A binder for this site must cover a greasy helical surface and also satisfy the charged side chains and exposed backbone of the loop beside it. Oily residues suit the first task but not the second, and a misplaced charge can spoil either. The target is a DUF29 domain-containing protein from an Alphaproteobacteria bacterium, and the binder is a three-helix minibinder of 67 residues. Every structure and every effect on binding described here was computed, not measured at the bench.

Target sequence: MPDGPRYEDDFYAWTQHQAEVLRTMPVSDNRFDREHVAEEIEDLGKSERDAVRSQIRRIIEHFLKLAYSPAQQPRFDWMHSISDARADLEDKLSPTLRRDVEAALERLYAQARRNATLSLRNFGEQGAAQAFPDECPYSLDEICQQDWYPISPGHDPQTEAK

Starting binder sequence: MSEEARELLREAIEVLERWARRHAGSEDAALARELAEMLRVLARRGAIRGTPEDLEFLRYLIRAFSD

Folding the sequences together gives this model.
Amino acid sequence: MPDGPRYEDDFYAWTQHQAEVLRTMPVSDNRFDREHVAEEIEDLGKSERDAVRSQIRRIIEHFLKLAYSPAQQPRFDWMHSISDARADLEDKLSPTLRRDVEAALERLYAQARRNATLSLRNFGEQGAAQAFPDECPYSLDEICQQDWYPISPGHDPQTEAK
Amino acid sequence: MSEEARELLREAIEVLERWARRHAGSEDAALARELAEMLRVLARRGAIRGTPEDLEFLRYLIRAFSD
């Protein structure tokens, strides 16, 4: 009988469901605080959700640096950071967390854009940050695709004036 | 996961399973088995990190089911 998500399929959803199971189980021992245990399990799932959101912001931040910064020397470090974040996401991005990220994508982008702006300002590249789009130009599929990187400024022949 | 968290996690699972065997056939035995399985899943996912809150949670379970 399917009573809820399996942890292999969707860990976040599983934690939320197990918390509800604990809240509804009959308990004869008054010393066992089911609500406290349920909250602890919920919080473990929410911690994974927060880690996923953080890695999405990190990827977007570095996408903006790759696409808009004229600097060449740090590019491999930025690509390495993206690769590490993508590897971490592969183990954690469940169907429920994918929907969570898609619903929050513009908020996550705004946060990443602010961080990237501060980072470029610290390098003296505040002019490049002025070109950051107001809305997220990346899909979640692009963010998560292992070998995908945005095109650097001035390298795209499609931007030639006509 | 920290070494302390790993040791407490192992102990908590053992305590829950021992308690369930001693109280076999009760609804409280089913609760203890469910909690032990949840702890095994959390361990496999690396969800127990060893924070002070994690350690207190594990110690709470050990204490509650040590009889």
């Amino acid at each position: 009988m399917p009573d809820g998500p399996r942890y292999e399929d969707d860990f976040y959803a599983w934690t939320q469901h197990q918390a509800e199971v604990l809240r509804t189980m009959p308990v004869s021992d008054n010393r066992f605080d089911r609500e406290h245990v349920a909250e602890e399990i919920e919080d473990l799932g929410k911690s994974e959700r927060d880690a996923v959101r953080s890695q999405i912001r990190r990827i977007i931040e570095h996408f903006l640096k790759l696409a808009y910064s004229p600097a060449q020397q740090p590019r491999f470090d930025w690509m390495h950071s993206i690769s590490d974040a993508r590897a971490d996401l592969e183990d954690k991005l469940s169907p429920t967390l994918r929907r969570d990220v898609e619903a929050a994508l513009e908020r996550l982008y705004a946060q990443a854009r602010r961080n990237a702006t501060l980072s470029l300002r610290n390098f003296g590249e505040q002019g490049a940050a002025q070109a950051f789009p107001d809305e997220c130009p990346y899909s979640l599929d692009e963010i998560c695709q292992q070998d995908w990187y945005p095109i650097s400024p001035g390298h795209d022949p499609q931007t030639e004036a006509k | 996961m920290s070494e302390e968290a790993r040791e407490l996690l192992r102990e908590a699972i053992e305590v829950l399973e021992r308690w369930a065997r001693r109280h076999a056939g009760s609804e409280d035995a089913a609760l203890a088995r469910e909690l032990a399985e949840m702890l095994r899943v959390l361990a496999r996912r690396g969800a127990i990190r060893g924070t002070p809150e994690d350690l207190e949670f594990l110690r709470y379970l050990i204490r509650a089911f040590s009889d």

On the target, Phe11, Trp14, Leu22, Val37, Ile41 and Leu44 supplied much of the helical surface, while Met25 to Asp33 formed most of the loop. The binder met them mainly with its second helix. There, binder Leu31, Leu35, Met38, Val41 and Leu42 lay against the oily residues, and binder Asp28 hydrogen-bonded to target Ser28. The third helix added binder Phe57, Tyr60 and Phe65, with Tyr60 hydrogen-bonding to the backbone of target Arg31 and Asp33.

## Variant 1: Glu34Phe

Binder Glu34, in the second helix, sat at the edge of the interface, making only slight contact with target Gln18 and Met25. The change replaced its negative charge with an aromatic ring. It was predicted to be beneficial, and Phe34 was carried into the working design. The ring lay against target Gln18, Val21, Leu22 and Met25. A likely reason is that a large nonpolar side chain suited this mostly oily patch better than a charged one.

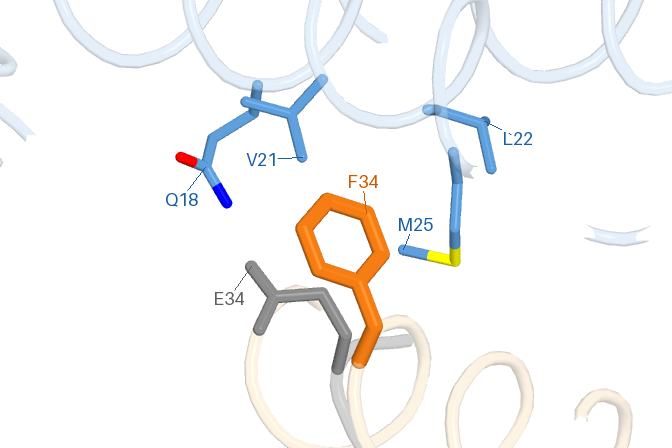
Close-up of Glu34Phe with target Gln18, Val21, Leu22 and Met25; the old side chain is gray, the new one orange and the target's residues blue. These views use one predicted model apiece and draw its polar contacts as dashes; the description keeps to bonds found in a majority of the models.

## Variant 2: Arg49Tyr

Binder Arg49, in the loop between the second and third helices, made no favorable contact; its positive charge lay near that of target Lys92. Tyrosine removed the charge and brought a ring. The change was predicted to be neutral, and the working design kept Arg49. Tyr49 found no lasting partner on the target, so relief from the like charge was probably worth little at this margin.

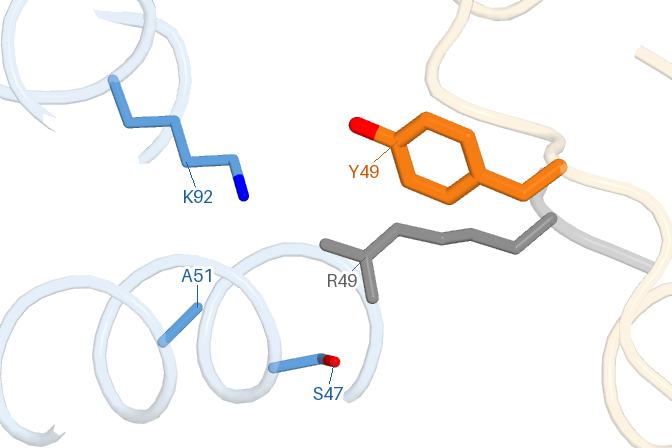
Close-up of Arg49Tyr with target Ser47, Ala51 and Lys92.

## Variant 3: Asp28Gln

Binder Asp28, near the start of the second helix, rested against target Asp29, another negative residue. Glutamine kept a polar side chain but dropped the charge. This was expected to hurt, and Asp28 was retained. Gln28 still touched target Asp29 and hydrogen-bonded to the backbone of target Ser28, while binder Ile48 gained contact with target Leu44. Those contacts do not explain the loss; on charge alone, the swap might even have looked favorable.

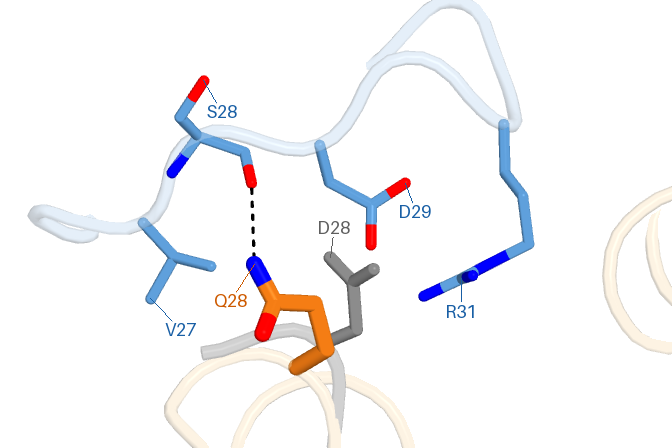
Close-up of Asp28Gln with target Val27, Ser28, Asp29 and Arg31.

## Variant 4: Ala47Trp

Binder Ala47, in the loop after the second helix, made a small contact with target Phe11. Tryptophan, the bulkiest of the natural side chains, took its place. The variant was predicted to be deleterious and was set aside. Trp47 reached target Phe11, Leu44, Ser47 and Glu48, and binder Leu61 came against target Phe32. More contact did not mean a better prediction here, perhaps because so large a group was hard to fit into a position that had held a methyl.

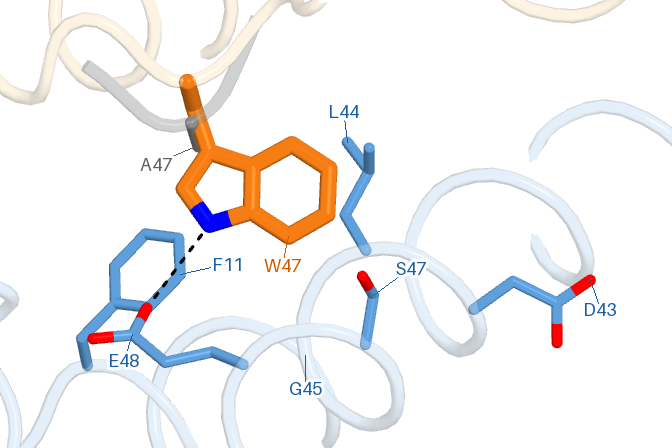
Close-up of Ala47Trp with target Phe11, Asp43, Leu44, Gly45, Ser47 and Glu48.

## Variant 5: Leu42Lys + Ile48Tyr

Binder Leu42, in the second helix, lay among target Phe11, Trp14 and Leu44. Binder Ile48, in the following loop, made only a glancing contact with Leu44. One change brought a positive charge, the other a polar-tipped ring. Together they were predicted to be strongly deleterious, and neither was kept. The model no longer placed the binder reliably, so no new contacts can be described. A charged lysine among oily residues is a plausible cause, but the pair was never separated.

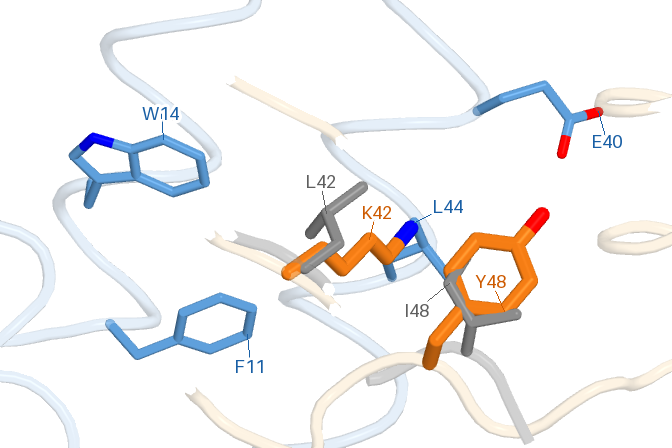
Close-up of Leu42Lys + Ile48Tyr, laid onto the earlier design's pose, with target Phe11, Trp14, Glu40 and Leu44.

## Variant 6: Leu35Phe

Binder Leu35, in the middle of the second helix, packed against target Leu22 and Phe32. Phenylalanine kept the site nonpolar but made the side chain larger. The change was expected to hurt badly, and Leu35 stayed. The model gave no dependable pose, leaving no contacts to compare. Since both residues are oily, size is the likelier problem: the space that held leucine may not have admitted a ring.

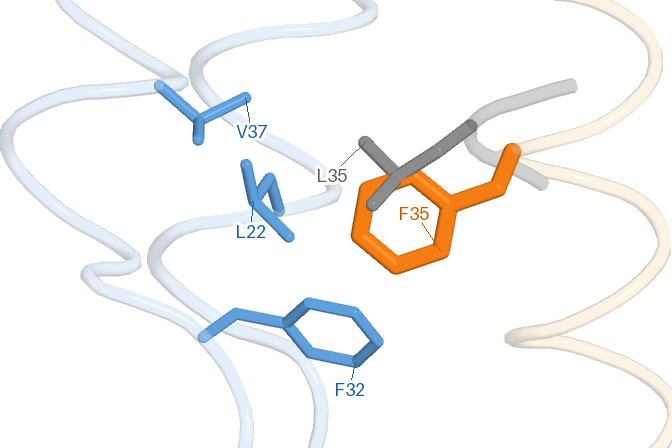
Close-up of Leu35Phe with target Leu22, Phe32 and Val37.

## Variant 7: Trp19Phe + Phe34Glu

Binder Trp19, in the first helix, rested on target Arg31. Binder Phe34 covered target Gln18, Val21, Leu22 and Met25. The first change trimmed one aromatic residue to a smaller one, and the second restored the original glutamate. The pair was predicted to be deleterious, so the working design was unchanged. Phe19 still touched target Arg31, whereas Glu34 kept only Val21 and Met25. The lost coverage at position 34 fits the result and agrees with the first variant, although the share due to Trp19Phe remains unknown.

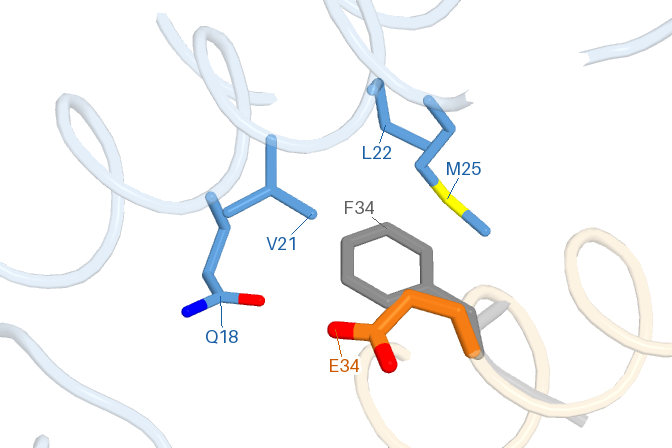
Close-up of Phe34Glu with target Gln18, Val21, Leu22 and Met25.

## Variant 8: Phe34Leu + Ala47Gln

Again binder Phe34 covered target Gln18, Val21, Leu22 and Met25, and binder Ala47 touched target Phe11. Leucine offered a smaller, non-aromatic group at the first position; glutamine offered a longer, polar one at the second. The combination was predicted to be strongly deleterious and was dropped. No trustworthy pose emerged. Either change could have contributed, through lost aromatic surface or added polar bulk, and this variant cannot say which mattered.

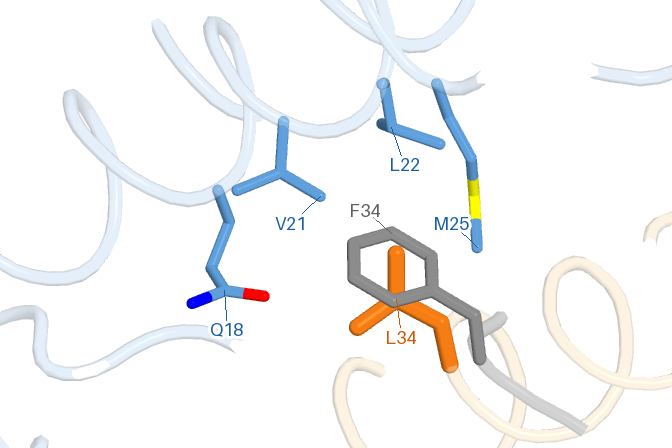
Close-up of Phe34Leu with target Gln18, Val21, Leu22 and Met25.

## Variant 9: Met38Val

Binder Met38, one helical turn beyond Phe34, lay against target Trp14 and Ile41. Valine was shorter but equally oily. The change was expected to help, and Val38 joined Phe34 in the working design. It kept target Trp14 and Ile41 and added Gln18. A compact nonpolar side chain probably fitted this close-packed spot better than the longer methionine.

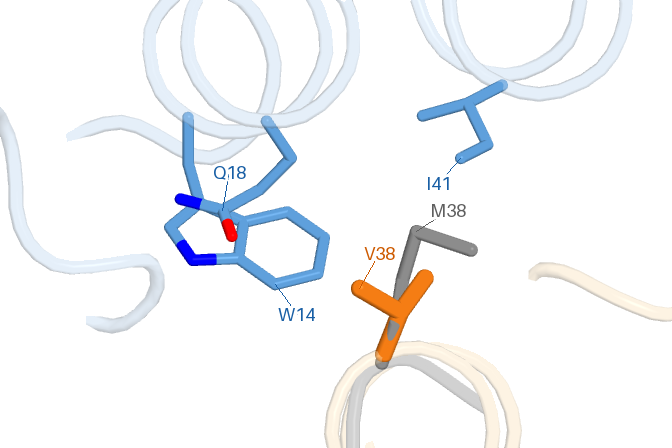
Close-up of Met38Val with target Trp14, Gln18 and Ile41.

## Variant 10: Ala47Leu

Binder Ala47 still made its small contact with target Phe11. Leucine was larger and oily, but less bulky than the tryptophan tried earlier. The change was predicted to be highly deleterious, and Ala47 remained. Leu47 touched Phe11 just as alanine had, while contacts were lost elsewhere: binder Leu35 with target Leu22, Val38 with Gln18, and Tyr60 with Val37. The extra size may have disturbed the neighboring packing without earning anything new.

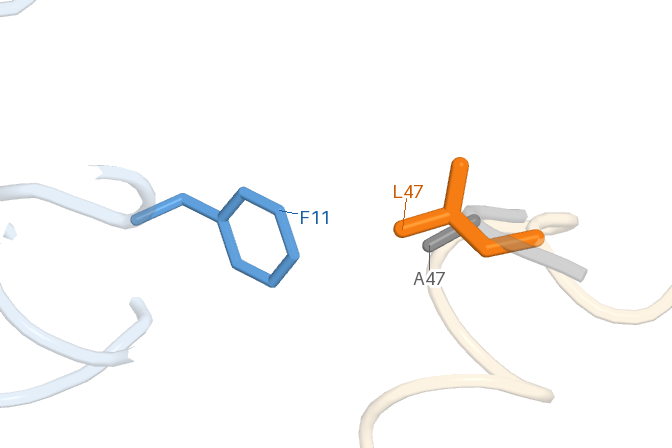
Close-up of Ala47Leu with target Phe11.

## Variant 11: Leu61Asp

Binder Leu61, in the third helix, only grazed target Val37. Aspartate exchanged an oily side chain for a negative one. The variant was predicted to be severely deleterious and was not adopted. Asp61 did hydrogen-bond to target His36, but it also lay near the negative charge of target Glu40. Meanwhile, binder Trp19 lost target Arg31, and binder Tyr60 lost both Phe32 and its hydrogen bond to the backbone of Asp33. Repulsion from Glu40 probably contributed to the poor result.

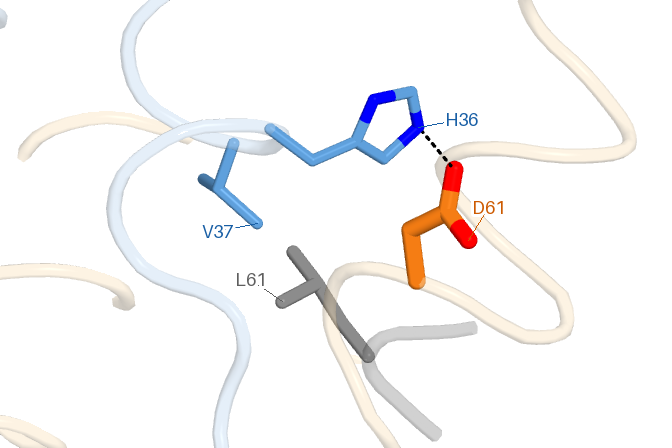
Close-up of Leu61Asp, with the old binder laid onto the new pose, and target His36 and Val37.

## Variant 12: Leu31Phe

Binder Leu31, in the second helix, packed against target Met25, Val27 and Phe32. Phenylalanine enlarged it while keeping it nonpolar. The effect was predicted to be neutral, and leucine was retained. Phe31 held all three partners and added target Leu22 and Arg34, but binder Phe34 lost Gln18 and binder Trp19 moved from Arg31 to Phe32. Gains and losses may have roughly cancelled.

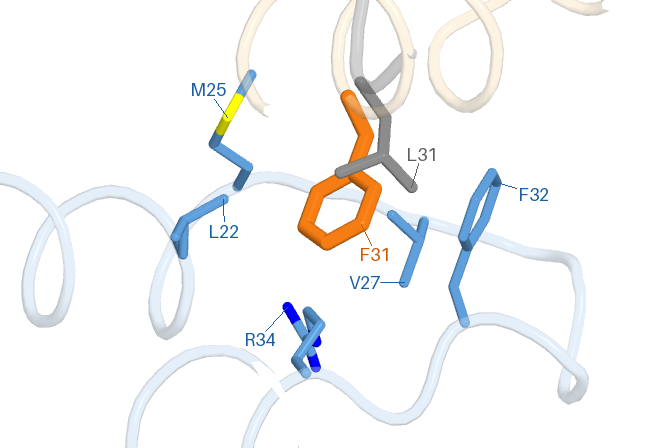
Close-up of Leu31Phe with target Leu22, Met25, Val27, Phe32 and Arg34.

## Variant 13: Phe34Gln

This change tested binder Phe34 alone, with its contacts to target Gln18, Val21, Leu22 and Met25. Glutamine was polar but, unlike glutamate, uncharged. It was expected to hurt, and Phe34 was kept. Gln34 hydrogen-bonded to target Gln18 yet packed only on Met25. One polar contact evidently did not make up for the lost nonpolar coverage, which suggests that removing the charge of the original glutamate was not enough by itself.

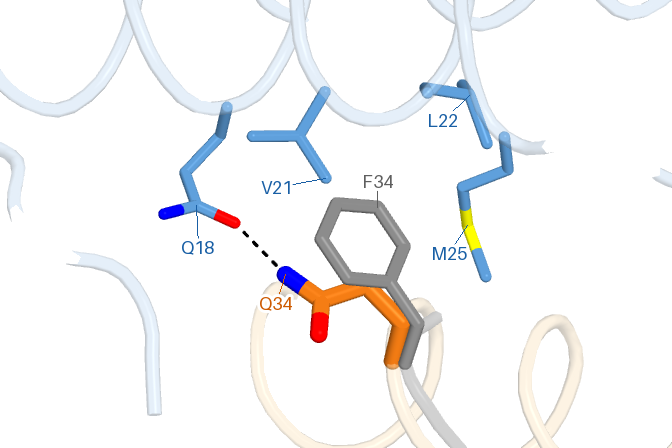
Close-up of Phe34Gln with target Gln18, Val21, Leu22 and Met25.

## Variant 14: Arg45His + Ala64Glu

Binder Arg45, late in the second helix, packed on target Phe11 and formed a salt bridge with target Glu48. Binder Ala64, in the third helix, hydrogen-bonded through its backbone to target Arg31. The pair was predicted to be beneficial, and both changes entered the working design. The binder shifted on the target. His45 gave up the salt bridge but hydrogen-bonded to target Tyr7 and packed on Phe11 and Leu44. Glu64 kept the backbone bond and added a salt bridge to Arg31. That pairing of opposite charges is a reasonable source of the gain, but the two changes were not tested apart.

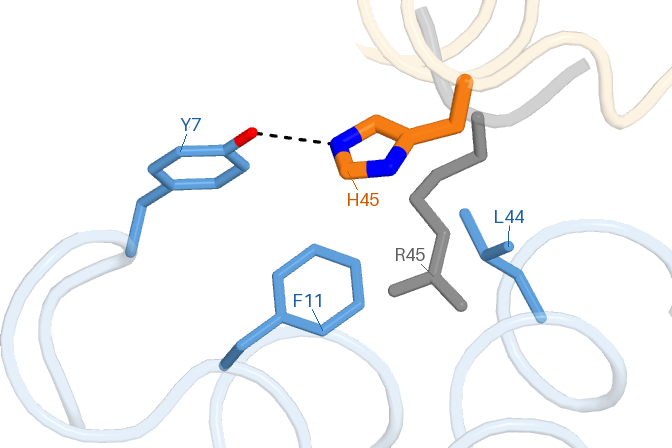
Close-up of Arg45His, with the old binder laid onto the new pose, and target Tyr7, Phe11 and Leu44.

## Variant 15: Ile48Ala + Glu53Lys

In the shifted pose, binder Ile48 packed against target Glu40, while binder Glu53, in the third helix, came only marginally near target His36. One change shortened a side chain and the other reversed a charge. Together they were predicted to be deleterious, and neither was carried forward. Lys53 formed a salt bridge with target Asp43 and touched Glu40, but Ala48 had no steady partner. The binder shifted again, and Asp28 lost its hydrogen bond to the backbone of target Ser28. Lost reach at position 48 may have outweighed the new salt bridge.

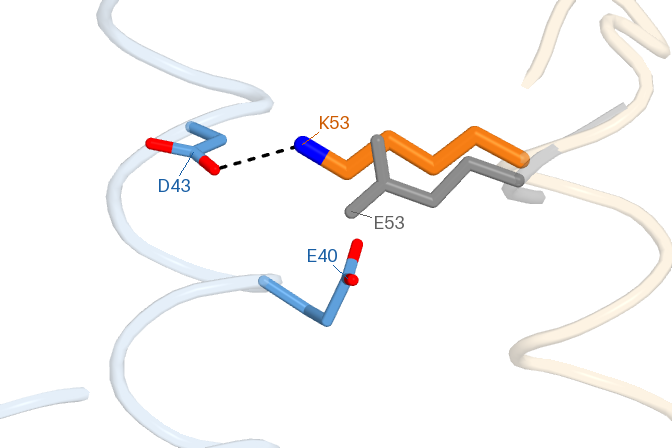
Close-up of Glu53Lys, with the old binder laid onto the new pose, and target Glu40 and Asp43.

## Variant 16: Ala30Glu + Glu53Lys

Binder Ala30, on the second helix, scarcely met target Met25, and binder Glu53 was again marginal to His36. Both changes altered charge at the rim. The pair was predicted to be neutral, so the working design stood. Glu30 made faint contact with target Met1 and Met25, and Lys53 stayed marginal to His36 without the earlier salt bridge. With so little contact, either charge probably had little to act on. The result also casts some suspicion on Ile48Ala in the preceding pair, without proving it.

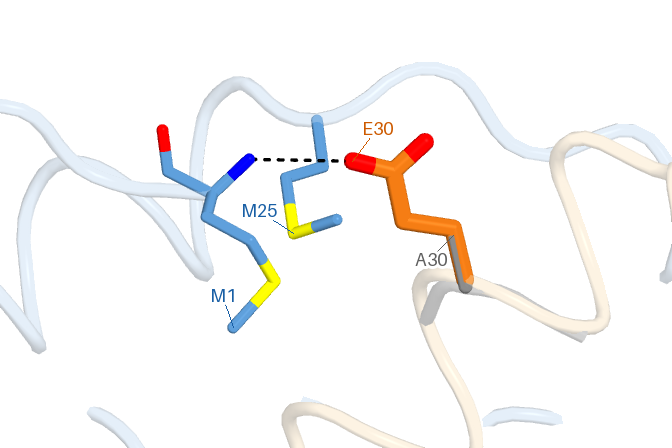
Close-up of Ala30Glu with target Met1 and Met25.

## What this target wants from a binder

The best design combined Glu34Phe, Met38Val, Arg45His and Ala64Glu, and was predicted to be a large improvement on the starting binder.

Final binder sequence: MSEEARELLREAIEVLERWARRHAGSEDAALARFLAEVLRVLARHGAIRGTPEDLEFLRYLIREFSD

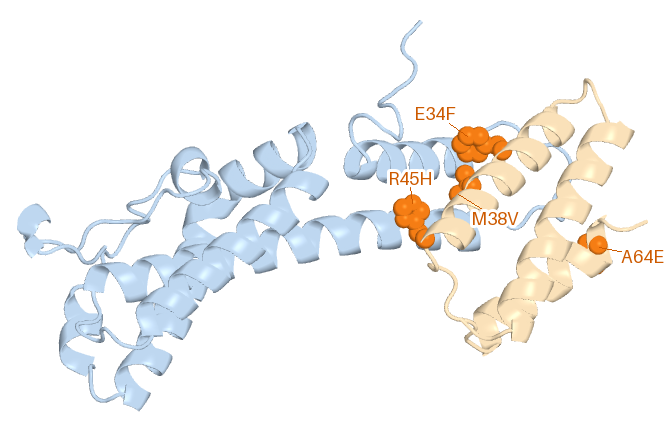
The whole final complex, with the target pale blue, the binder pale orange and the side chains that differ from the start shown as orange spheres.

The predictions favor an oily second helix whose side chains are matched in size to the target. Position 34 carried the clearest lesson: phenylalanine covered target Gln18, Val21, Leu22 and Met25, and glutamate or glutamine covered less and fared worse. Leucine there failed only alongside another change, so its own effect is uncertain. Position 38 favored compact valine over methionine. Position 35 favored leucine and did not accept phenylalanine, whereas position 31 accepted either. Leucine at 42 suited its oily surroundings, though the case against lysine there rests on a double change.

Around the loop, polar groups needed particular partners. Aspartate at 28 was favored over glutamine, and in the final model it hydrogen-bonded to target Ser28 and to the backbone of Ser28 and Asp29. Histidine at 45, facing target Tyr7, Phe11 and Leu44, and glutamate at 64, paired with target Arg31, were favored together; their separate worth is unknown.

The predictions advise against bulk at position 47, where tryptophan and leucine each hurt, and against a negative charge at 61, near target Glu40. Isoleucine at 48 is best kept, with some doubt. Positions 30, 49 and 53 seemed to matter little, so effort is better spent on the second helix and on the contacts with Arg31.